Q: The target is a DUF1330 domain-containing protein from Bacteroidota.

Target sequence: MDDYIINVGKIEEWQMIKDIPSLDELFQRAKRVLVGGGTVALVREQRDGTSYRFEEFTNLDDFETYKRNVYKYLVE

Starting minibinder: SAEGGRPFTAEEKAEARAAMRKRMAEIRAKVAAQGNLSEAEKKAILDPAQRIAKDIVLRLSEGGITVESKLELFRLLRDDVDELLEELQAQ

Folding the sequences together gives this model.
Amino acid sequence: MDDYIINVGKIEEWQMIKDIPSLDELFQRAKRVLVGGGTVALVREQRDGTSYRFEEFTNLDDFETYKRNVYKYLVE
Amino acid sequence: SAEGGRPFTAEEKAEARAAMRKRMAEIRAKVAAQGNLSEAEKKAILDPAQRIAKDIVLRLSEGGITVESKLELFRLLRDDVDELLEELQAQ
Repeated sequence: MDDYIINVGKIEEWQMIKDIPSLDELFQRAKRVLVGGGTVALVREQRDGTSYRFEEFTNLDDFETYKRNVYKYLVE
Repeated sequence: SAEGGRPFTAEEKAEARAAMRKRMAEIRAKVAAQGNLSEAEKKAILDPAQRIAKDIVLRLSEGGITVESKLELFRLLRDDVDELLEELQAQ
């Protein structure tokens, strides 16, 4: 029962270059973790290698809202 | 095309960094005007700065910029934002 960590800096990079396959793969894995009862956490890694966790999801509905916001940038 | 496009010029990178620094100066002034903020409050002010960096790169990419150059510039702007965050955390 492991937390699944999402590095939001990587999400932002994939959004900018429209790397939809990478986004799809990551969100599919995260969804499987949530369905299995795990936690998905968002972290931001700073340039000195330290990181901070600023959000956690334990239910699919809240996570799907986050996913929808992430994919919103792909249609601009 | 060819997935190719071109890299950003030095002038375009300088323009992007100047735009980012202008926005960061506005953020720095806002934080100073509000006095002592918690770490969560400082980050809530800084999260929009990350979105601004993405928007700057996307706006400058209209003419076909290589994937590598887009990522390089985005990471440079993100380093600028992280530097501001470190500065604010030291206060």

A: All structures and binding effects described here are computed, and none is measured.

Q: The binder's Leu71, in helix 3, rests against target Glu13 and Ile17. What does p.Leu71Arg do?

A: It is strongly disfavored by the calculation, and the starting design remains the incumbent. No reliable binding arrangement emerges. Although arginine could in principle pair with Glu13, its charge probably suits the hydrophobic Ile17 poorly.

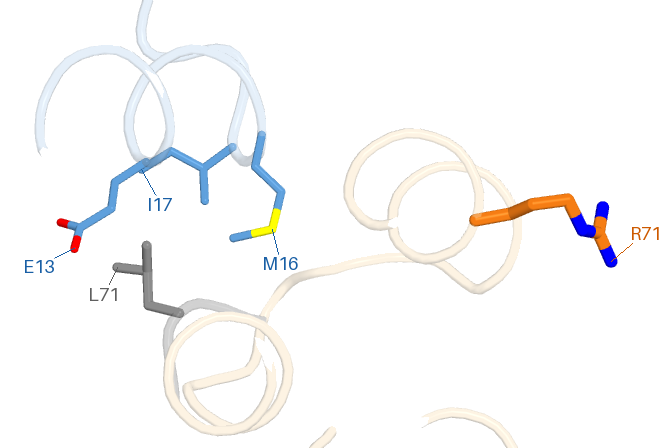
The p.Leu71Arg candidate is overlaid on the earlier pose near Glu13, Met16 and Ile17, with the old side chain gray, the new one orange and target residues blue. Each close-up shows one of several predicted models, with close polar atoms joined by dashes; the description keeps to bonds found in a majority of the models.

Q: In binder helix 2, Arg51 lies against target Tyr73 and hydrogen-bonds to it. How does p.Arg51His fare?

A: The modelled interface improves, making this candidate the incumbent. His51 only grazes Tyr73, but binder Gln50, Leu85 and Gln89 gain contact with target Phe54, Arg44 and Tyr52, respectively. The shorter side chain may let the helices settle more closely elsewhere.

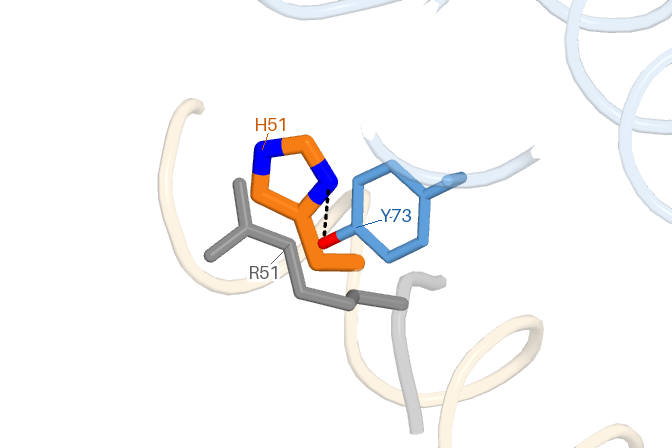
The p.Arg51His edit is shown with target Tyr73.

Q: What about p.Leu58Val, where the helix 2 leucine touches target Met16 and Tyr73?

A: The modelled interaction gets weaker, so Leu58 stays. Valine makes no consistent contact, and some packing at target Tyr52, Phe54 and Arg44 goes too, despite new salt bridges elsewhere. Valine is hydrophobic but probably too short here.

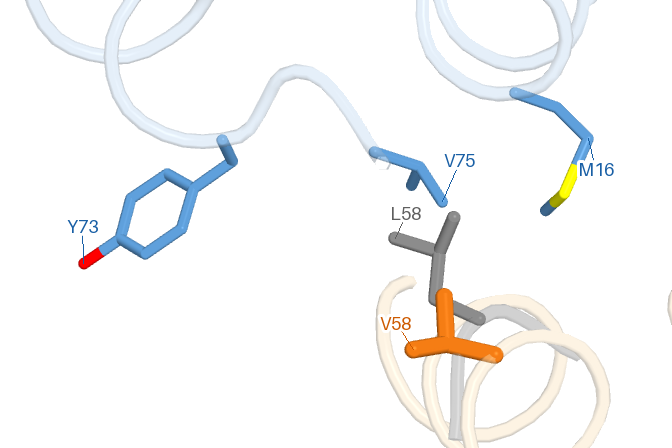
The p.Leu58Val edit appears beside target Met16, Tyr73 and Val75.

Q: Binder Arg78, in helix 3, hydrogen-bonds to the backbone of target Gly9 and forms a salt bridge with Glu13. What follows from p.Arg78Val?

A: The edit is predicted to be severely damaging and is dropped. The binder finds no dependable placement. Valine can supply neither interaction, which suggests that arginine anchors this region.

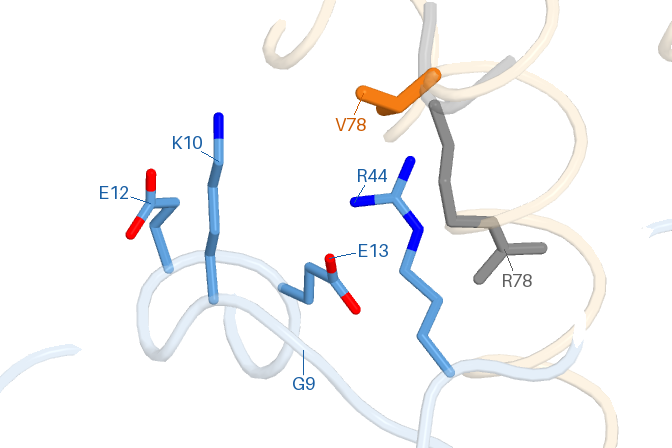
Target Gly9, Lys10, Glu12, Glu13 and Arg44 surround p.Arg78Val.

Q: Take p.Leu71Lys, at the binder leucine that meets target Glu13 and Ile17.

A: The modelled interface deteriorates sharply, and the incumbent stands. As with arginine, the binding geometry is left uncertain. A slimmer positive side chain seems no better a substitute for leucine's nonpolar surface.

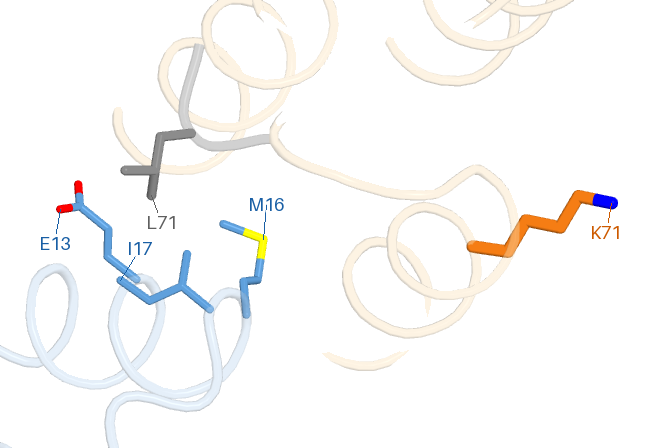
The p.Leu71Lys candidate is superimposed on the earlier pose by target Glu13, Met16 and Ile17.

Q: Near the end of helix 3, binder Gln89 hydrogen-bonds to target Gln46 and touches Tyr52. What happens with p.Gln89Leu?

A: The calculation disfavors it, so Gln89 is retained. Leucine keeps no lasting hold on the target, and contacts along helix 2 rearrange. The amide's hydrogen bond, which leucine cannot make, may help position this end.

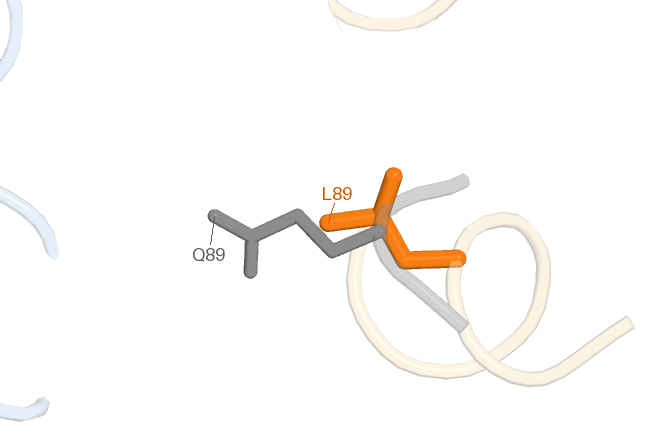
For p.Gln89Leu, the old binder is laid onto the new pose, with no target residue near enough to draw.

Q: Binder Lys54, in helix 2, hydrogen-bonds to target Gln15 and leans on Tyr73. And p.Lys54Arg?

A: The modelled interaction gets stronger, and this becomes the incumbent. Arg54 lies against target Glu12, Met16 and Tyr73 and hydrogen-bonds to Gln15 and Tyr73. Binder His51 also engages Glu12, though Arg78 loses its bond to target Gly9. The broad guanidinium group likely offers more surface and hydrogen-bond donors at the same charge.

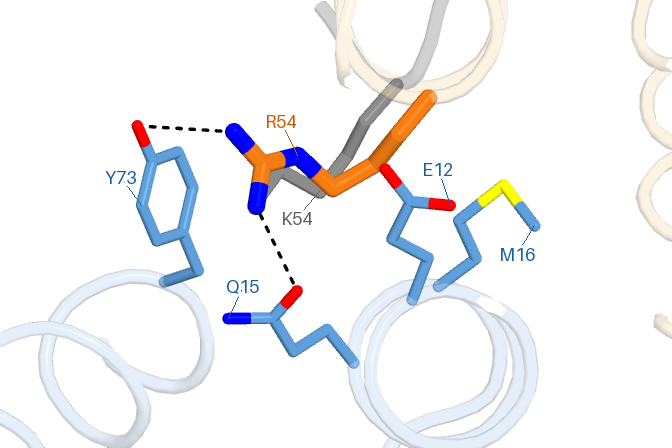
The p.Lys54Arg edit is drawn among target Glu12, Gln15, Met16 and Tyr73.

Q: Binder Lys43, in helix 2, now hydrogen-bonds to the backbone of target Phe54 and pairs with Glu55. Where does p.Lys43Phe lead?

A: To a much weaker modelled interaction, so the lysine stays. The new ring meets target Tyr52, but that apparently cannot repay the lost hydrogen bond and salt bridge.

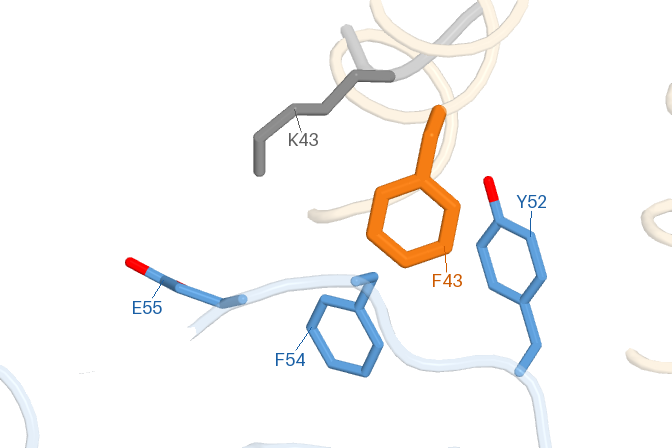
The p.Lys43Phe edit is shown near target Tyr52, Phe54 and Glu55.

Q: How about p.Leu58Lys, at the binder's contact with target Met16 and Tyr73?

A: It is heavily disfavored by the calculation and is set aside. Lysine touches target Glu76 instead, while binder Gln50 and His51 lose interactions. As with valine, giving up the hydrophobic contact with Met16 is a plausible cause.

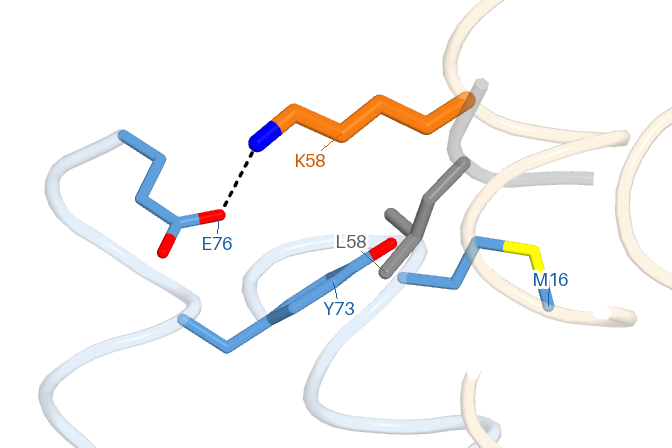
Target Met16, Tyr73 and Glu76 frame p.Leu58Lys.

Q: Binder Asp47, in helix 2, only brushes target Tyr52 and Phe54. What comes of p.Asp47Arg?

A: The modelled interface deteriorates greatly, leaving the incumbent in place. The arginine forms a salt bridge with target Glu55, so the contacts do not explain this result.

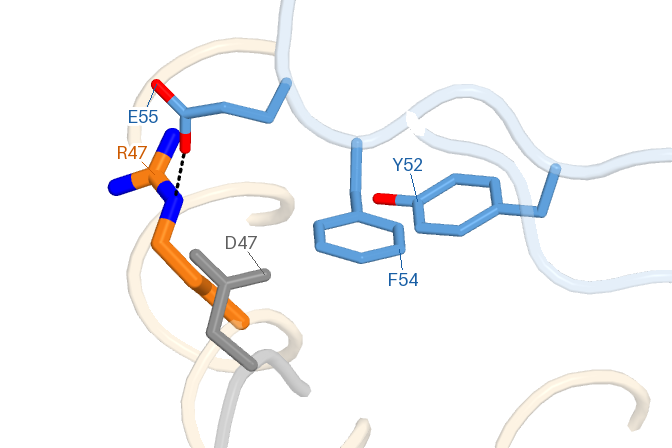
The p.Asp47Arg edit appears with target Tyr52, Phe54 and Glu55.

Q: Binder Gln50, in helix 2, touches target Arg44 and Phe54 and shares a backbone hydrogen bond with Arg44. What is the verdict on p.Gln50Val?

A: It is predicted to be advantageous and is carried forward. The binder shifts, setting Val50 against target Glu12. Binder His51 and Arg54 let go of Glu12, while Arg78 forms a salt bridge with it and regains its hydrogen bond to target Gly9. The compact valine may make room for this fuller engagement of Arg78.

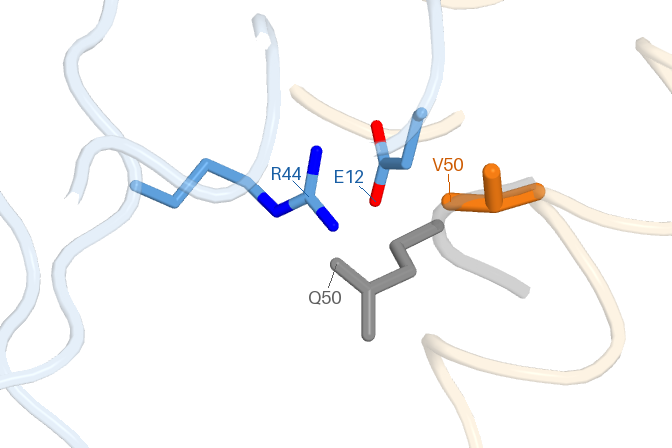
For p.Gln50Val, the old binder is overlaid on the new pose beside target Glu12 and Arg44.

Q: In helix 3, binder Asp79 forms a salt bridge with target Arg47. What does p.Asp79Glu bring?

A: It is predicted to be tolerated, with essentially no change, and the incumbent keeps Asp79. Glutamate makes no persistent contact, while binder Leu85 and Gln89 pick up target Gln46. Either the salt bridge contributes little or these gains offset its loss.

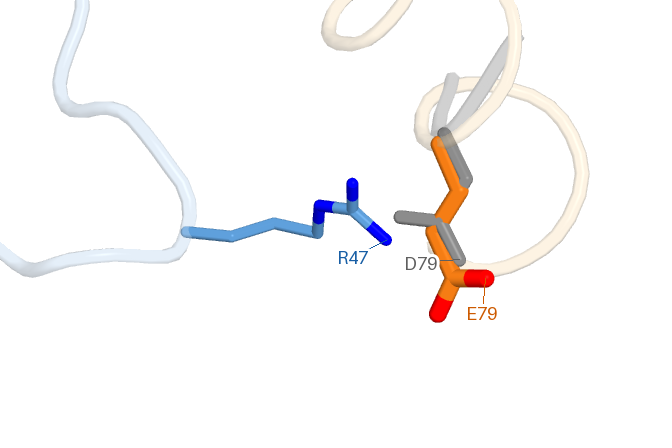
The p.Asp79Glu edit is shown with target Arg47.

Q: In the shifted pose, binder Leu58 touches target Met16 and Val75. How does p.Leu58Lys fare in this setting?

A: The modelled interaction weakens, though less steeply than before, and leucine stays. Lysine only skims target Tyr73 and Glu76. Every replacement tried here loses Met16, which supports a need for nonpolar reach.

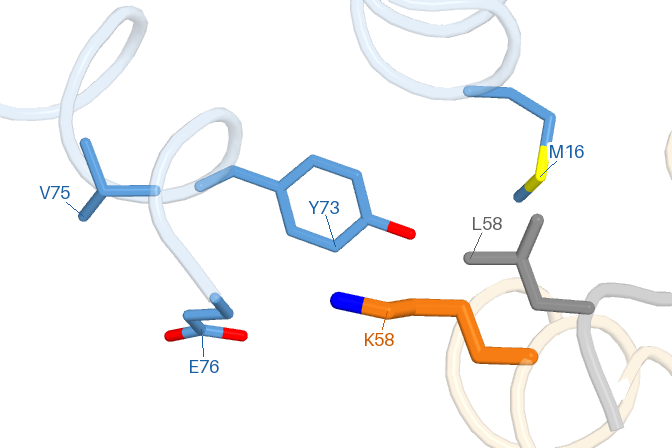
Target Met16, Tyr73, Val75 and Glu76 are drawn around p.Leu58Lys.

Q: Binder Leu71 still sits against target Glu13 and Ile17. What about p.Leu71Glu?

A: The calculation strongly disfavors it, and it is discarded. Glutamate keeps Ile17, but target Glu13 loses contact with this position and binder Phe74, along with its salt bridge to binder Arg75. Repulsion may contribute, but since both charge signs fare badly, the common cause is probably lost hydrophobic packing.

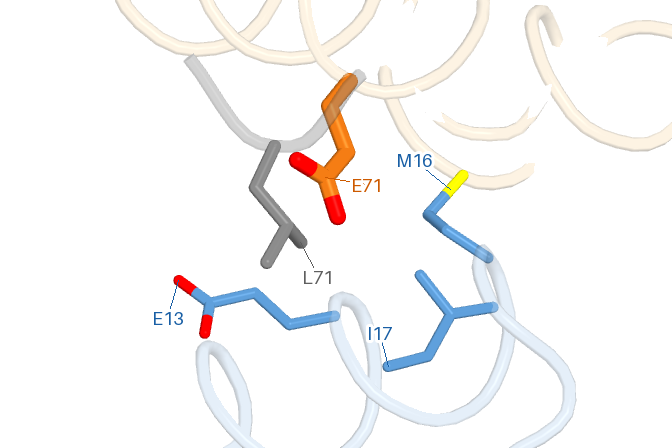
The p.Leu71Glu edit appears beside target Glu13, Met16 and Ile17.

Q: Binder Arg78 now bridges target Glu12 and Glu13, hydrogen-bonds to the Gly9 backbone and lies near the like-charged Arg44. What does p.Arg78Phe do?

A: The modelled interaction gets far weaker, so Arg78 remains. The ring retains only a contact with Gly9. Together with the valine result, this suggests that the site needs charge and hydrogen bonding, which bulk cannot replace.

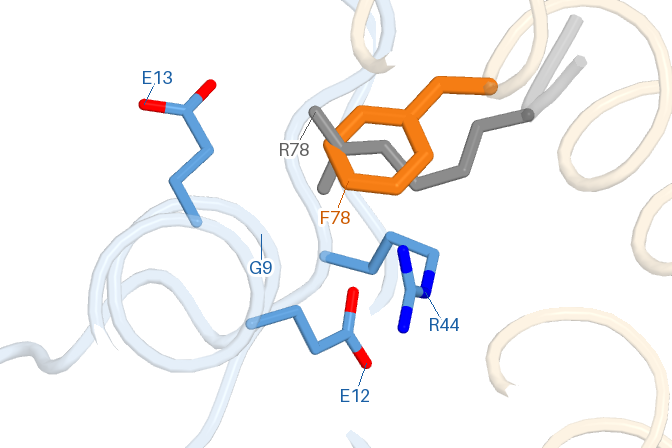
The p.Arg78Phe edit is shown among target Gly9, Glu12, Glu13 and Arg44.

Q: Binder Val50 rests against target Glu12. How does p.Val50Phe turn out?

A: It is predicted to be highly damaging, and valine is kept. Phenylalanine meets target Arg44, while binder Arg78 loses its salt bridge to Glu12 and its packing against Gly9 and Glu13. Like the earlier glutamine, a larger side chain seems to keep Arg78 from seating fully.

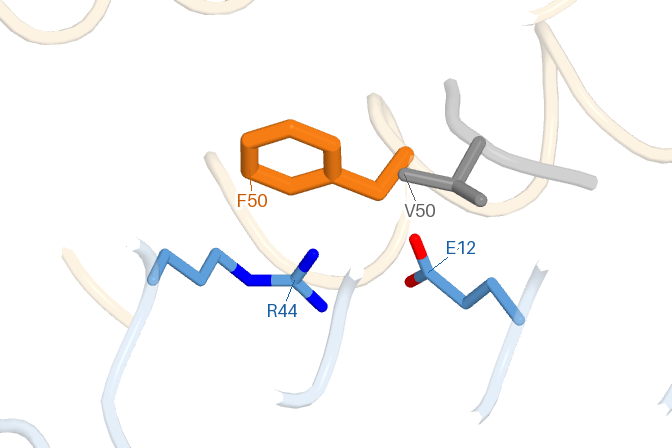
Target Glu12 and Arg44 accompany p.Val50Phe.

Q: Early in helix 2, binder Glu39 hydrogen-bonds to target Tyr52. What follows from p.Glu39Met?

A: The calculation favors it, and the candidate becomes the incumbent. Methionine lies against target Phe54, although binder Asp47 comes near the like-charged target Glu12. A flexible nonpolar side chain probably suits this aromatic patch better than a carboxylate.

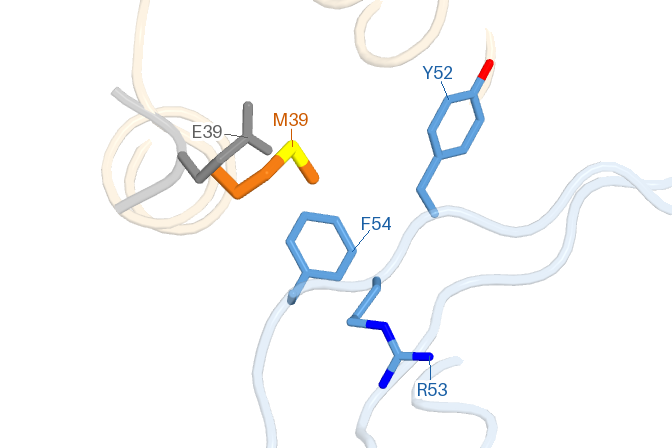
The p.Glu39Met edit is drawn with target Tyr52, Arg53 and Phe54.

Q: Binder Phe74, in helix 3, covers target Glu12, Glu13 and Met16. What happens with p.Phe74Leu?

A: The modelled interface deteriorates substantially, so Phe74 stays. Leucine keeps Glu13 and Met16 but misses Glu12, and binder Leu46 and Leu85 come away from target Phe54. The broad ring probably fills a space that leucine cannot.

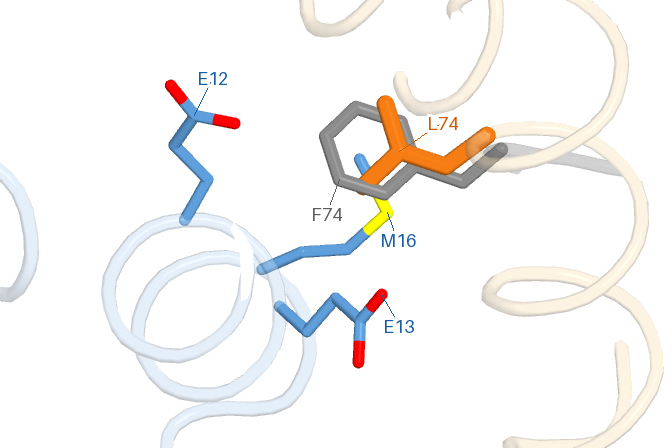
The p.Phe74Leu edit appears among target Glu12, Glu13 and Met16.

Q: Which design comes out best overall?

A: The one carrying p.Glu39Met, p.Gln50Val, p.Arg51His and p.Lys54Arg. It is very strongly favored over the start by the calculation, and its interface is predicted with confidence.

Final sequence: SAEGGRPFTAEEKAEARAAMRKRMAEIRAKVAAQGNLSMAEKKAILDPAVHIARDIVLRLSEGGITVESKLELFRLLRDDVDELLEELQAQ

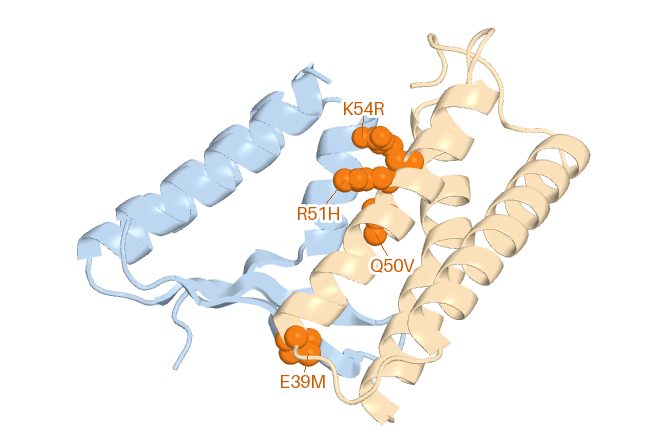
The whole final complex shows the target in pale blue, the binder in pale orange and the side chains that differ from the start as orange spheres.

Q: What does this target want from a binder?

A: The predictions favor a hydrophobic cover over the target's helical Glu13, Met16 and Ile17, with leucine at binder positions 58 and 71 and an aromatic ring at 74. Beside it, they favor arginine at 78, pairing with target Glu12 and Glu13 and bonding to the Gly9 backbone. Along binder helix 2, they prefer a small valine at 50, histidine at 51 by target Tyr73, and arginine at 54 against target Met16.

The target's strand residues Tyr52 and Phe54 offer another patch, where the predictions favor methionine at binder position 39 and retaining Lys43 and Gln89. Binder position 79 appears more forgiving, at least toward glutamate.

They disfavor charge at binder positions 58 and 71, smaller side chains at 58 and 74, bulk at 50, arginine at 47, and nonpolar replacements at 43, 78 and 89. An added salt bridge alone does not ensure stronger predicted binding.